Editing a nanobody against an Imm33-like domain

The target was an Imm33-like domain-containing protein from Hymenobacter, or possibly one domain of it. The site was a face of beta strands and adjoining loops, bearing aromatic, aliphatic and charged side chains.

Target sequence: MAGFESFVEAQQQVCAAFDVEWKPFGFDAIVGVSRNLGQVPPTHGLRLVSEQDGVEWFLWSGEYTDADDFFEPVHASHLIERAPKVIRYLALSSGFRFLIDDAGYEDVWFDEALLLP

Starting nanobody: EVQLVESGGGLVQAGGSLRLSCAASGFSIEDYWGYWYRQAPGKEREWVAAIRDDGTTKYADSVKGRFTISRDNSKNTVYLQMNSLKPEDTAVYYCNVLKYEGLFPSPSYWGQGTQVTVSS

Predicted complex (target, then binder):
């Protein structure tokens, strides 16, 4: 798995930038992704709280829809090919969101609404 | 029909000022986050400024201290005040708005752009 240490370093840099204690986010973890993830800008992410090791990160590109199958569960290792630029955000704690695009925009913020049951 | 329309662009000499407007119709911008982007000929689009629904603002380093993003919900409009303009600010300026309605955002809207030309 090429570049694994560079992903960890990128995660640590993002956590430091937002004053979040870095905790490893393993590539075996399951994330929810849209089928078109990484194919169209912008790319969004949010991290919910899960009580029983459920899916916490939800990641999508372009327009969100409320279709029942909009998100599919995949191992985070799939992001290496599909959307490597999102991996750096995945060590942020529950409550974080991000929005990135091809035009240099990056926004990362905390949304306490994500922590509600 | 839903639209965003940018206006206020034009030709101005270096050091001058312009105020861009982004007027929404067919929907309310009250809960939307507002953004300005720009694209110069032959270059990729770049982000310029953002304003959240709570009034929090963020600026690209190249415009900090010179540009101010603002909003007036009663006029359904987002603004960009551009001061101390430089030839490097020459571009088409685009407005974009995005709304979070719970966990996931509503569809975003984009304007058609307004030209700003800064002569030396």

Numbering runs sequentially along each chain, not by an antibody scheme. All structures and effects on binding here are computed estimates, and none was measured. Each candidate was made from the best so far, the working design, and replaced it only if predicted to bind better. Edited residues always belong to the nanobody.

The first candidate carried Tyr35Asn in CDR1, where the tyrosine had grazed target Leu99 and Tyr105. Predicted affinity was higher, and the edit was kept. Asn35 only brushed target Tyr105, but nanobody Ala50 now packed against that ring and Trp47 against target Gly104. The smaller side chain probably let this target loop settle closer.

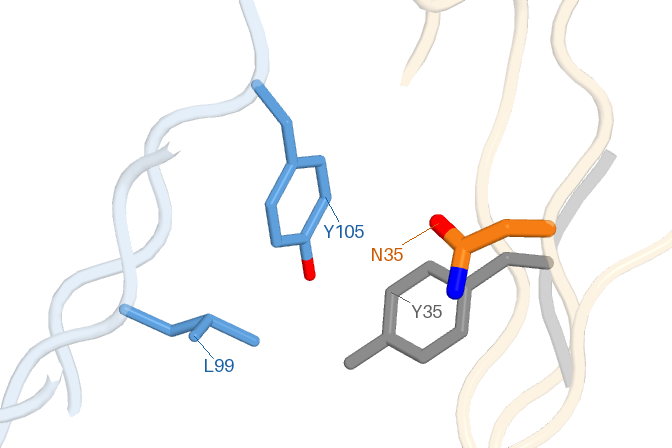
Tyr35Asn beside target Leu99 and Tyr105, with the old side chain gray, the new one orange and target residues blue. Throughout, dashed lines are the polar contacts of just the one model drawn; some don't hold up in repeat predictions, and the text doesn't count them.

Phe104Gln replaced a CDR3 ring that lay against target Leu46, Trp60 and Tyr64. The candidate was a far poorer predicted binder. It could not be placed reliably on the target, presumably because a polar amide suited this hydrophobic patch badly.

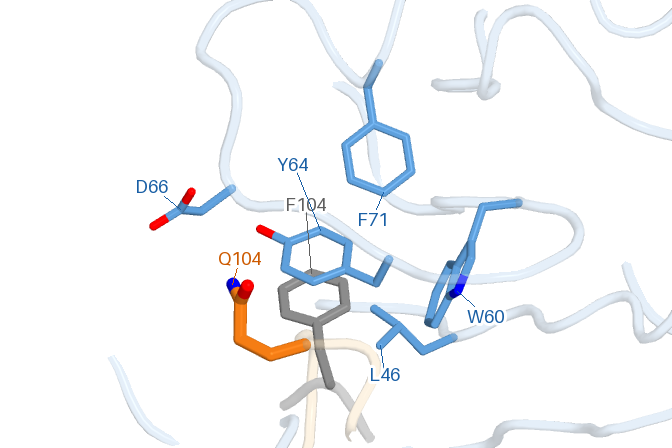
Phe104Gln laid onto the earlier design's pose, with target Leu46, Trp60, Tyr64 and Phe71.

Phe104Arg put a long, charged side chain in place of the same ring. It was predicted to bind far worse. No dependable pose emerged, and burying a charge among those nonpolar groups was probably costly.

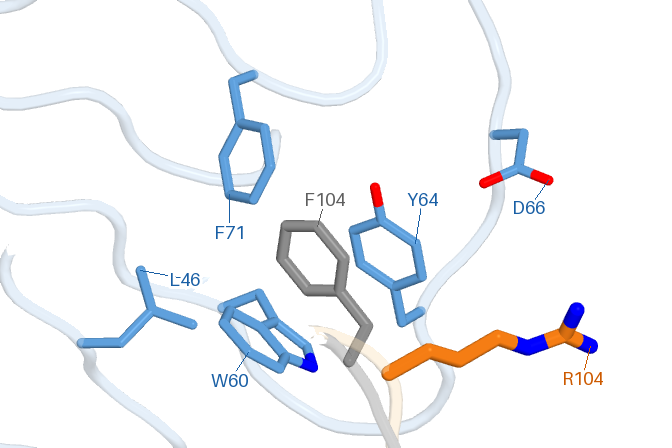
Phe104Arg with target Leu46, Trp60, Tyr64, Asp66 and Phe71.

Trp33Ile and Gly102Asp came together. In CDR1, Trp33 had packed on target Trp109, while Gly102 in CDR3 had skimmed target Arg97. Predicted affinity was lower. Ile33 no longer reached Trp109, and nanobody Lys58 traded its salt bridge with target Asp107 for one with Glu106. Asp102 made a backbone hydrogen bond to Arg97, but no salt bridge. Neither edit could be blamed alone.

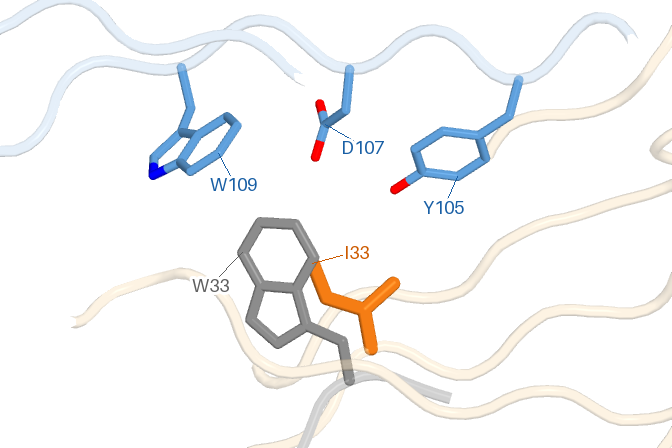
Trp33Ile with target Tyr105, Asp107 and Trp109.

The next candidate combined Trp33His, Gly34Ala, Asn35Tyr and Arg52Lys. Trp33 and the CDR2 residue Arg52 had both leaned on target Trp109, with Arg52 also pairing with Asp107. Asn35 had brushed target Tyr105, and Gly34 had no lasting contact. This was a poorer predicted binder. Lys52 kept the salt bridge and Tyr35 packed on target Leu99 and Tyr105, but neither His33 nor Lys52 covered Trp109, a plausible cost.

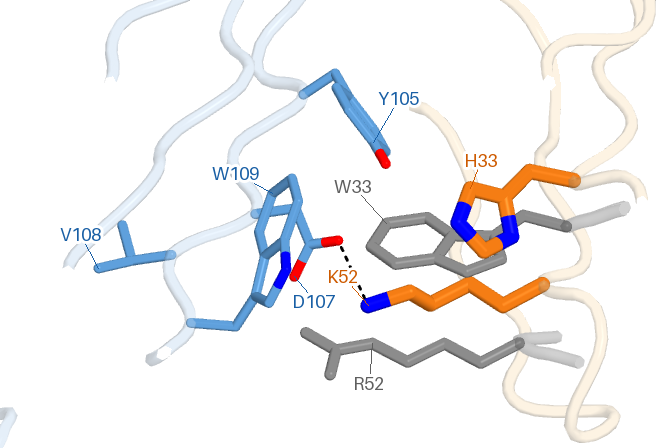
Arg52Lys and Trp33His with target Tyr105, Asp107 and Trp109.

Arg52Gln, Leu98Ile, Phe104Tyr and Pro105Leu followed. Arg52 had engaged target Asp107 and Trp109, and Phe104 the hydrophobic patch. In CDR3, Leu98 had grazed target Leu99, and Pro105 target His44 and Trp60. Predicted affinity was much lower, and the pose was too uncertain to read. Losing the charge or adding a hydroxyl to the patch could each have contributed.

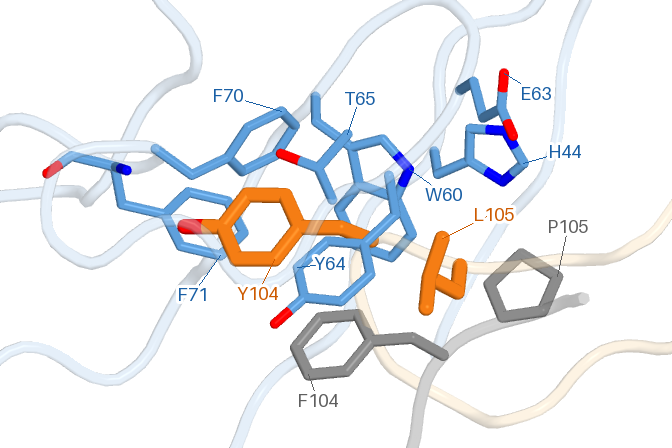
Phe104Tyr and Pro105Leu laid onto the earlier design's pose, with target His44, Trp60, Tyr64 and Phe71.

Another candidate joined Ala50Thr in CDR2 with Tyr100Trp, Gly102Leu and Leu103Arg in CDR3. Ala50 had touched target Tyr105, and Tyr100 had hydrogen-bonded to target His44 while packing on Arg97 and Trp109. Gly102 and Leu103 had run alongside target Arg97, with Leu103 reaching Leu114. The candidate was predicted to bind much worse. Trp100 lost the His44 hydrogen bond, though Arg103 gained bonds to the target backbone at Leu116 and Pro117. The contacts did not explain so large a drop.

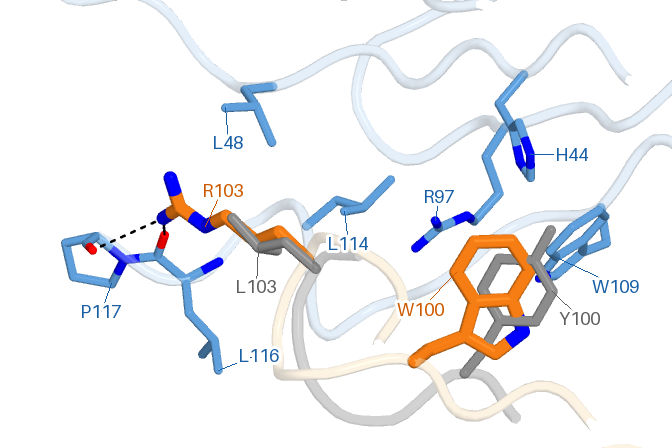
Leu103Arg and Tyr100Trp with target His44, Leu48, Arg97, Trp109 and Leu114.

Trp33Arg, Leu98Val, Tyr100Phe and Phe104Ile altered the residues touching, respectively, target Trp109, Leu99, the His44 region and the hydrophobic patch. The result was a poorer predicted binder. Arg33 paired with target Asp107, but nanobody Lys58 stopped doing so. Phe100 lacked the hydroxyl to bond with His44, Val98 fell out of contact, and Ile104 reached only target Tyr64. Together, the trimmed CDR3 side chains probably fitted less snugly.

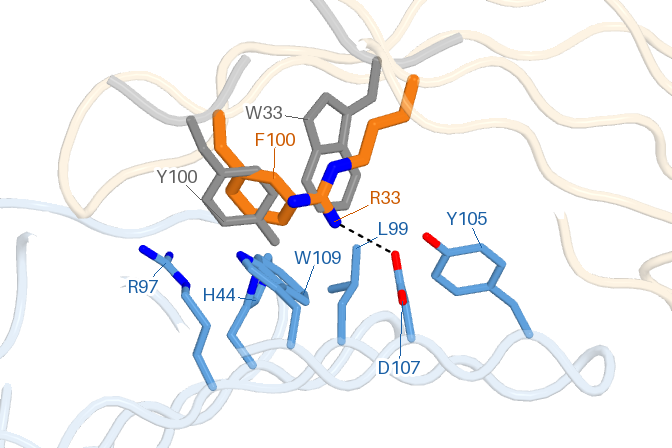
Tyr100Phe and Trp33Arg with target His44, Leu99, Asp107 and Trp109.

Next came Trp33Ile, Phe104Trp, Pro105Gly and Ser106Tyr. Trp33 had rested on target Trp109, Phe104 on the patch and Pro105 lightly on target His44 and Trp60, while Ser106 in CDR3 had no steady partner. This candidate was predicted to bind better and became the working design. Trp104 also reached target Phe71. Tyr106 packed on target Pro42, His44 and Leu99 and hydrogen-bonded to the Gly62 backbone. The added aromatic coverage, perhaps eased by a flexible Gly105, likely outweighed the packing lost at position 33, though no edit was isolated.

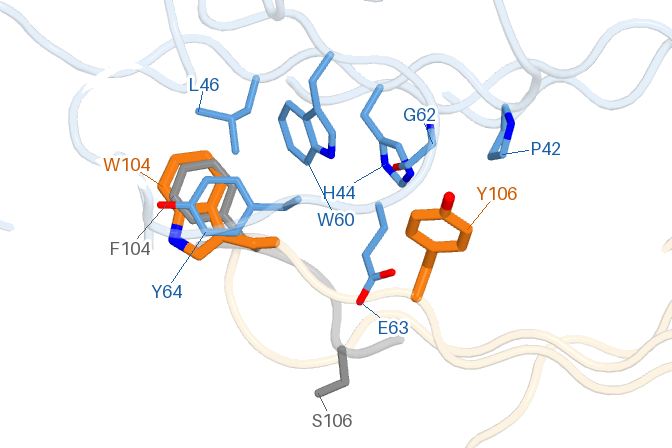
Phe104Trp and Ser106Tyr with target Pro42, His44, Leu46, Trp60, Gly62 and Tyr64.

Gly102Tyr and Tyr106Leu replaced the glycine, now backbone-bonded to target Arg97, and the tyrosine on target Pro42, His44 and Leu99. Predicted affinity was lower. Tyr102 touched target Ala113 but lost the Arg97 bond, and Leu106 lost Pro42 and the bond to target Gly62. Either loss may have mattered.

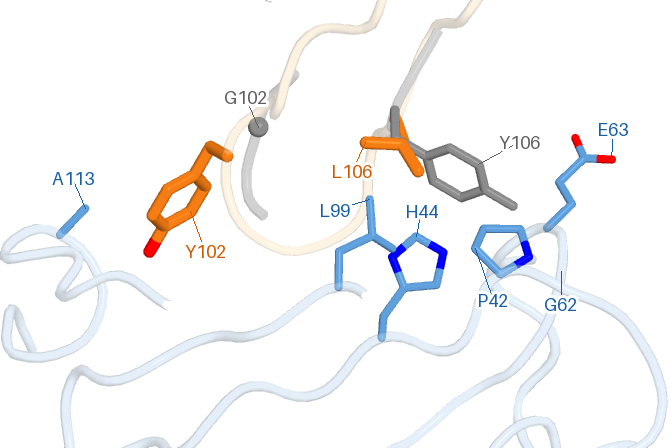
Tyr106Leu and Gly102Tyr with target Pro42, His44, Gly62, Leu99 and Ala113.

Asn35Tyr, Tyr100Val, Leu103Ile and Tyr106Ser were then combined. Asn35 had packed on target Tyr105, Tyr100 on target Leu99, Asp107 and Trp109, Leu103 on target Leu114, and Tyr106 around target His44. The candidate was predicted to bind worse. Tyr35 and Ile103 preserved their predecessors' contacts, but Val100 kept only Trp109 and Ser106 only a hydrogen bond to His44. Removing both rings probably left the strands poorly covered.

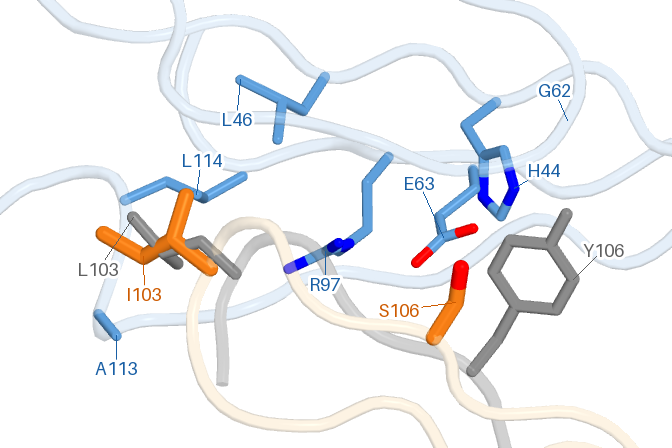
Leu103Ile and Tyr106Ser with target His44, Arg97 and Leu114.

Tyr100Asn and Tyr106Trp changed the same tyrosines, which had flanked target Leu99, with Tyr100 also hydrogen-bonding to target Tyr105 and Asp107. This proved a much poorer predicted binder. Asn100 scarcely reached target Trp109. Trp106 spread toward target Arg97 and Trp109 but left Pro42, and apparently could not make up for the missing tyrosines.

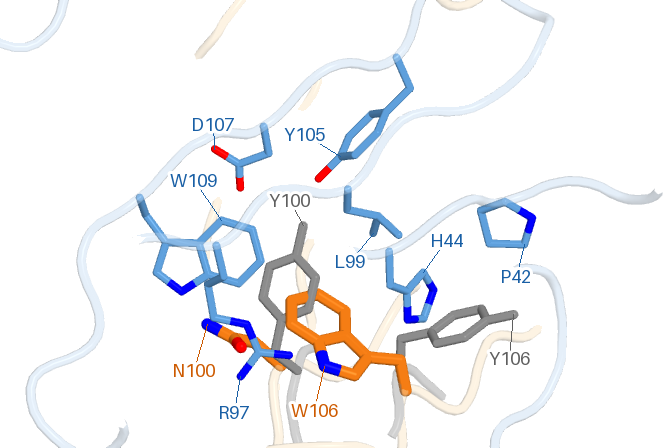
Tyr106Trp and Tyr100Asn with target Pro42, His44, Arg97, Leu99 and Trp109.

In the candidate with Leu98Trp and Trp104Phe, the leucine had touched target Tyr105 and the tryptophan had filled the hydrophobic patch. Predicted affinity was higher, and both edits were carried forward. Trp98 packed on target Leu99, Tyr105, Asp107 and Trp109 and hydrogen-bonded to Tyr105, while nanobody Tyr100 bonded to target His44 again. Phe104 kept the same partners as Trp104, which suggested, without proving, that the gain came from the broad indole at 98.

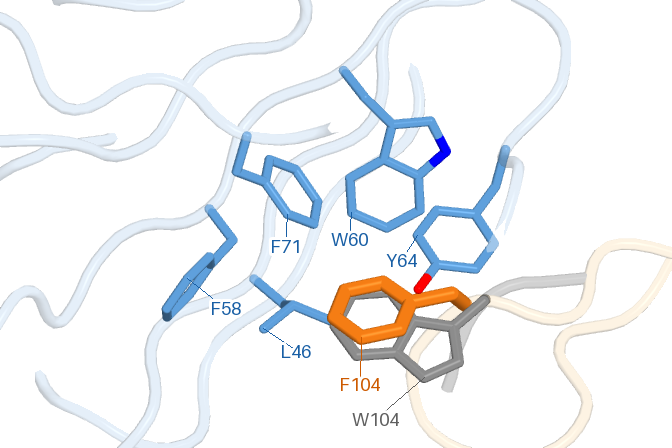
Trp104Phe with target Leu46, Trp60, Tyr64 and Phe71.

Ile33Val and Arg52Thr shortened an isoleucine that had grazed target Tyr105 and Asp107, and removed the arginine paired with Asp107. The candidate was predicted to bind far worse. Thr52 made no stable contact, and nanobody Trp98 lost its hold on target Asp107 and Trp109. The missing salt bridge was the likelier cause.

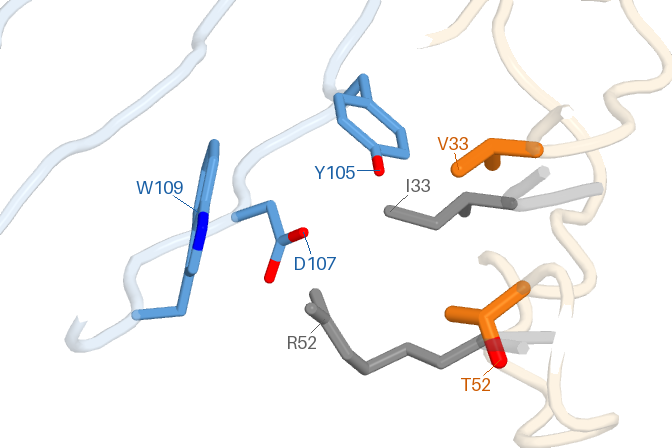
Arg52Thr and Ile33Val with target Tyr105, Asp107 and Trp109.

Tyr100His came with Tyr106Trp. Tyr100 had bonded to target His44 and the Phe98 backbone while packing on Arg97, Leu99 and Trp109, and Tyr106 had covered target Pro42, His44 and Leu99. Predicted affinity was far lower. Trp106 kept those partners, but His100 retained only Arg97, and nanobody Trp98 loosened. Histidine was probably too short to span the site.

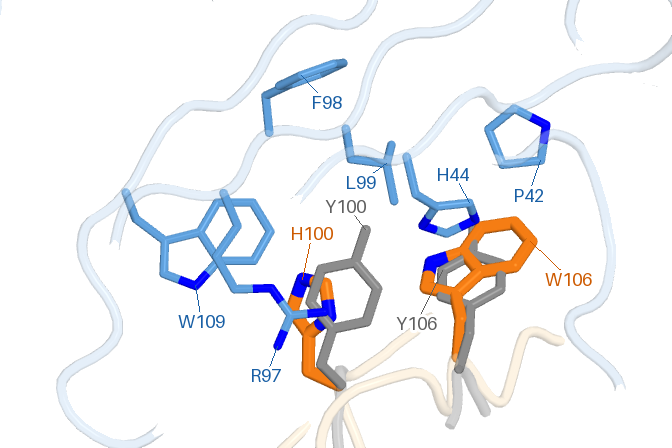
Tyr100His and Tyr106Trp with target His44, Arg97, Phe98, Leu99 and Trp109.

Gly34Ala and Asn35Tyr changed a glycine with no steady contact and the asparagine against target Tyr105. They gave a far poorer predicted binder. Tyr35 packed on and hydrogen-bonded to Tyr105, while nanobody Trp98 lost both interactions. The two rings probably competed for space, although Ala34 may have contributed.

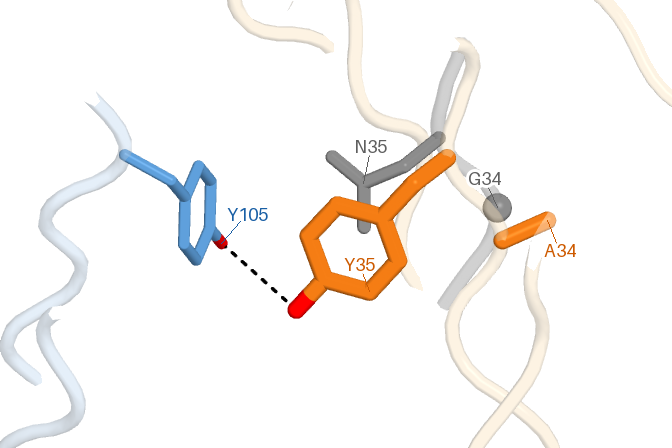
Asn35Tyr and Gly34Ala with target Tyr105.

Lys58Asn, Trp98Leu, Gly102Asp and Phe104Trp were made together. Lys58 in CDR2 had bonded to the backbone of target Glu106, Trp98 had lain between target Tyr105 and Trp109, Gly102 had bonded to target Arg97, and Phe104 had occupied the patch. The candidate was predicted to bind much worse, with no trustworthy pose. Leu98 and Trp104 had coexisted in an earlier working design, so Asn58 or Asp102 probably added to the cost.

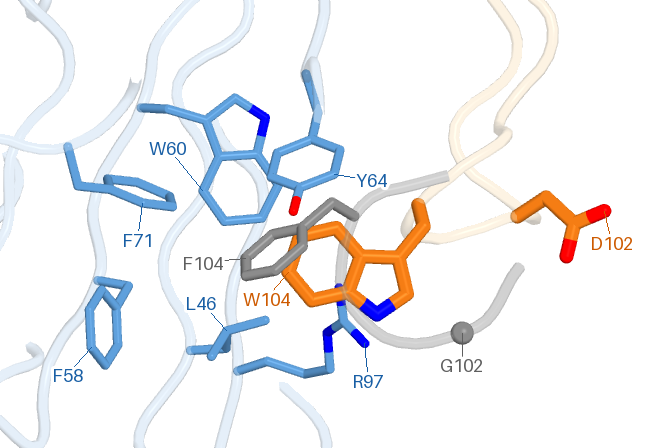
Phe104Trp and Gly102Asp with target Leu46, Trp60, Tyr64, Phe71 and Arg97.

The best design overall was the candidate that introduced Trp98. It differed from the start by Trp33Ile, Tyr35Asn, Leu98Trp, Pro105Gly and Ser106Tyr, and was a far better predicted binder, with a confidently modelled interface.

Final nanobody: EVQLVESGGGLVQAGGSLRLSCAASGFSIEDYIGNWYRQAPGKEREWVAAIRDDGTTKYADSVKGRFTISRDNSKNTVYLQMNSLKPEDTAVYYCNVWKYEGLFGYPSYWGQGTQVTVSS

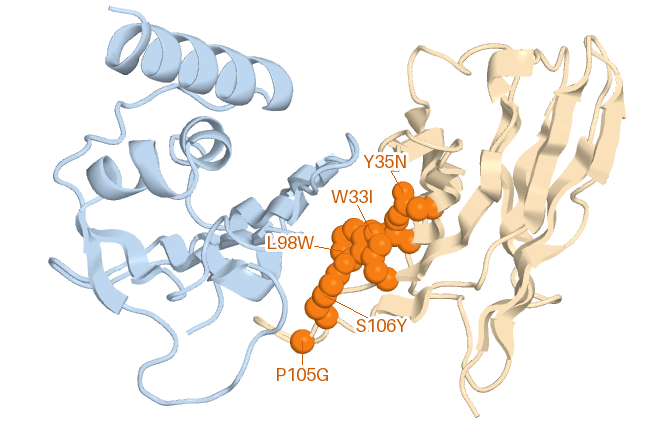
The final complex, with the target pale blue, the nanobody pale orange and side chains differing from the start as orange spheres.

The predictions favored an aromatic CDR3 spread across the target's strands. That meant phenylalanine or tryptophan at nanobody position 104 for the target's Leu46, Trp60, Tyr64 and Phe71 patch, tyrosines at 100 and 106 around target His44 and Leu99, and tryptophan at 98 between target Tyr105 and Trp109. Nanobody Gly102 and Leu103 supplied backbone bonds to target Arg97. Outside CDR3, the predictions favored a positive charge at 52 facing target Asp107 and a small side chain at 35, leaving target Tyr105 room against nanobody Trp47 and Ala50. The clearest things to avoid were glutamine or arginine at 104 and tyrosine at 35. Replacing Tyr100, Tyr106 or Gly102, or neutralizing Arg52, also accompanied lower predicted affinity, though always alongside other edits.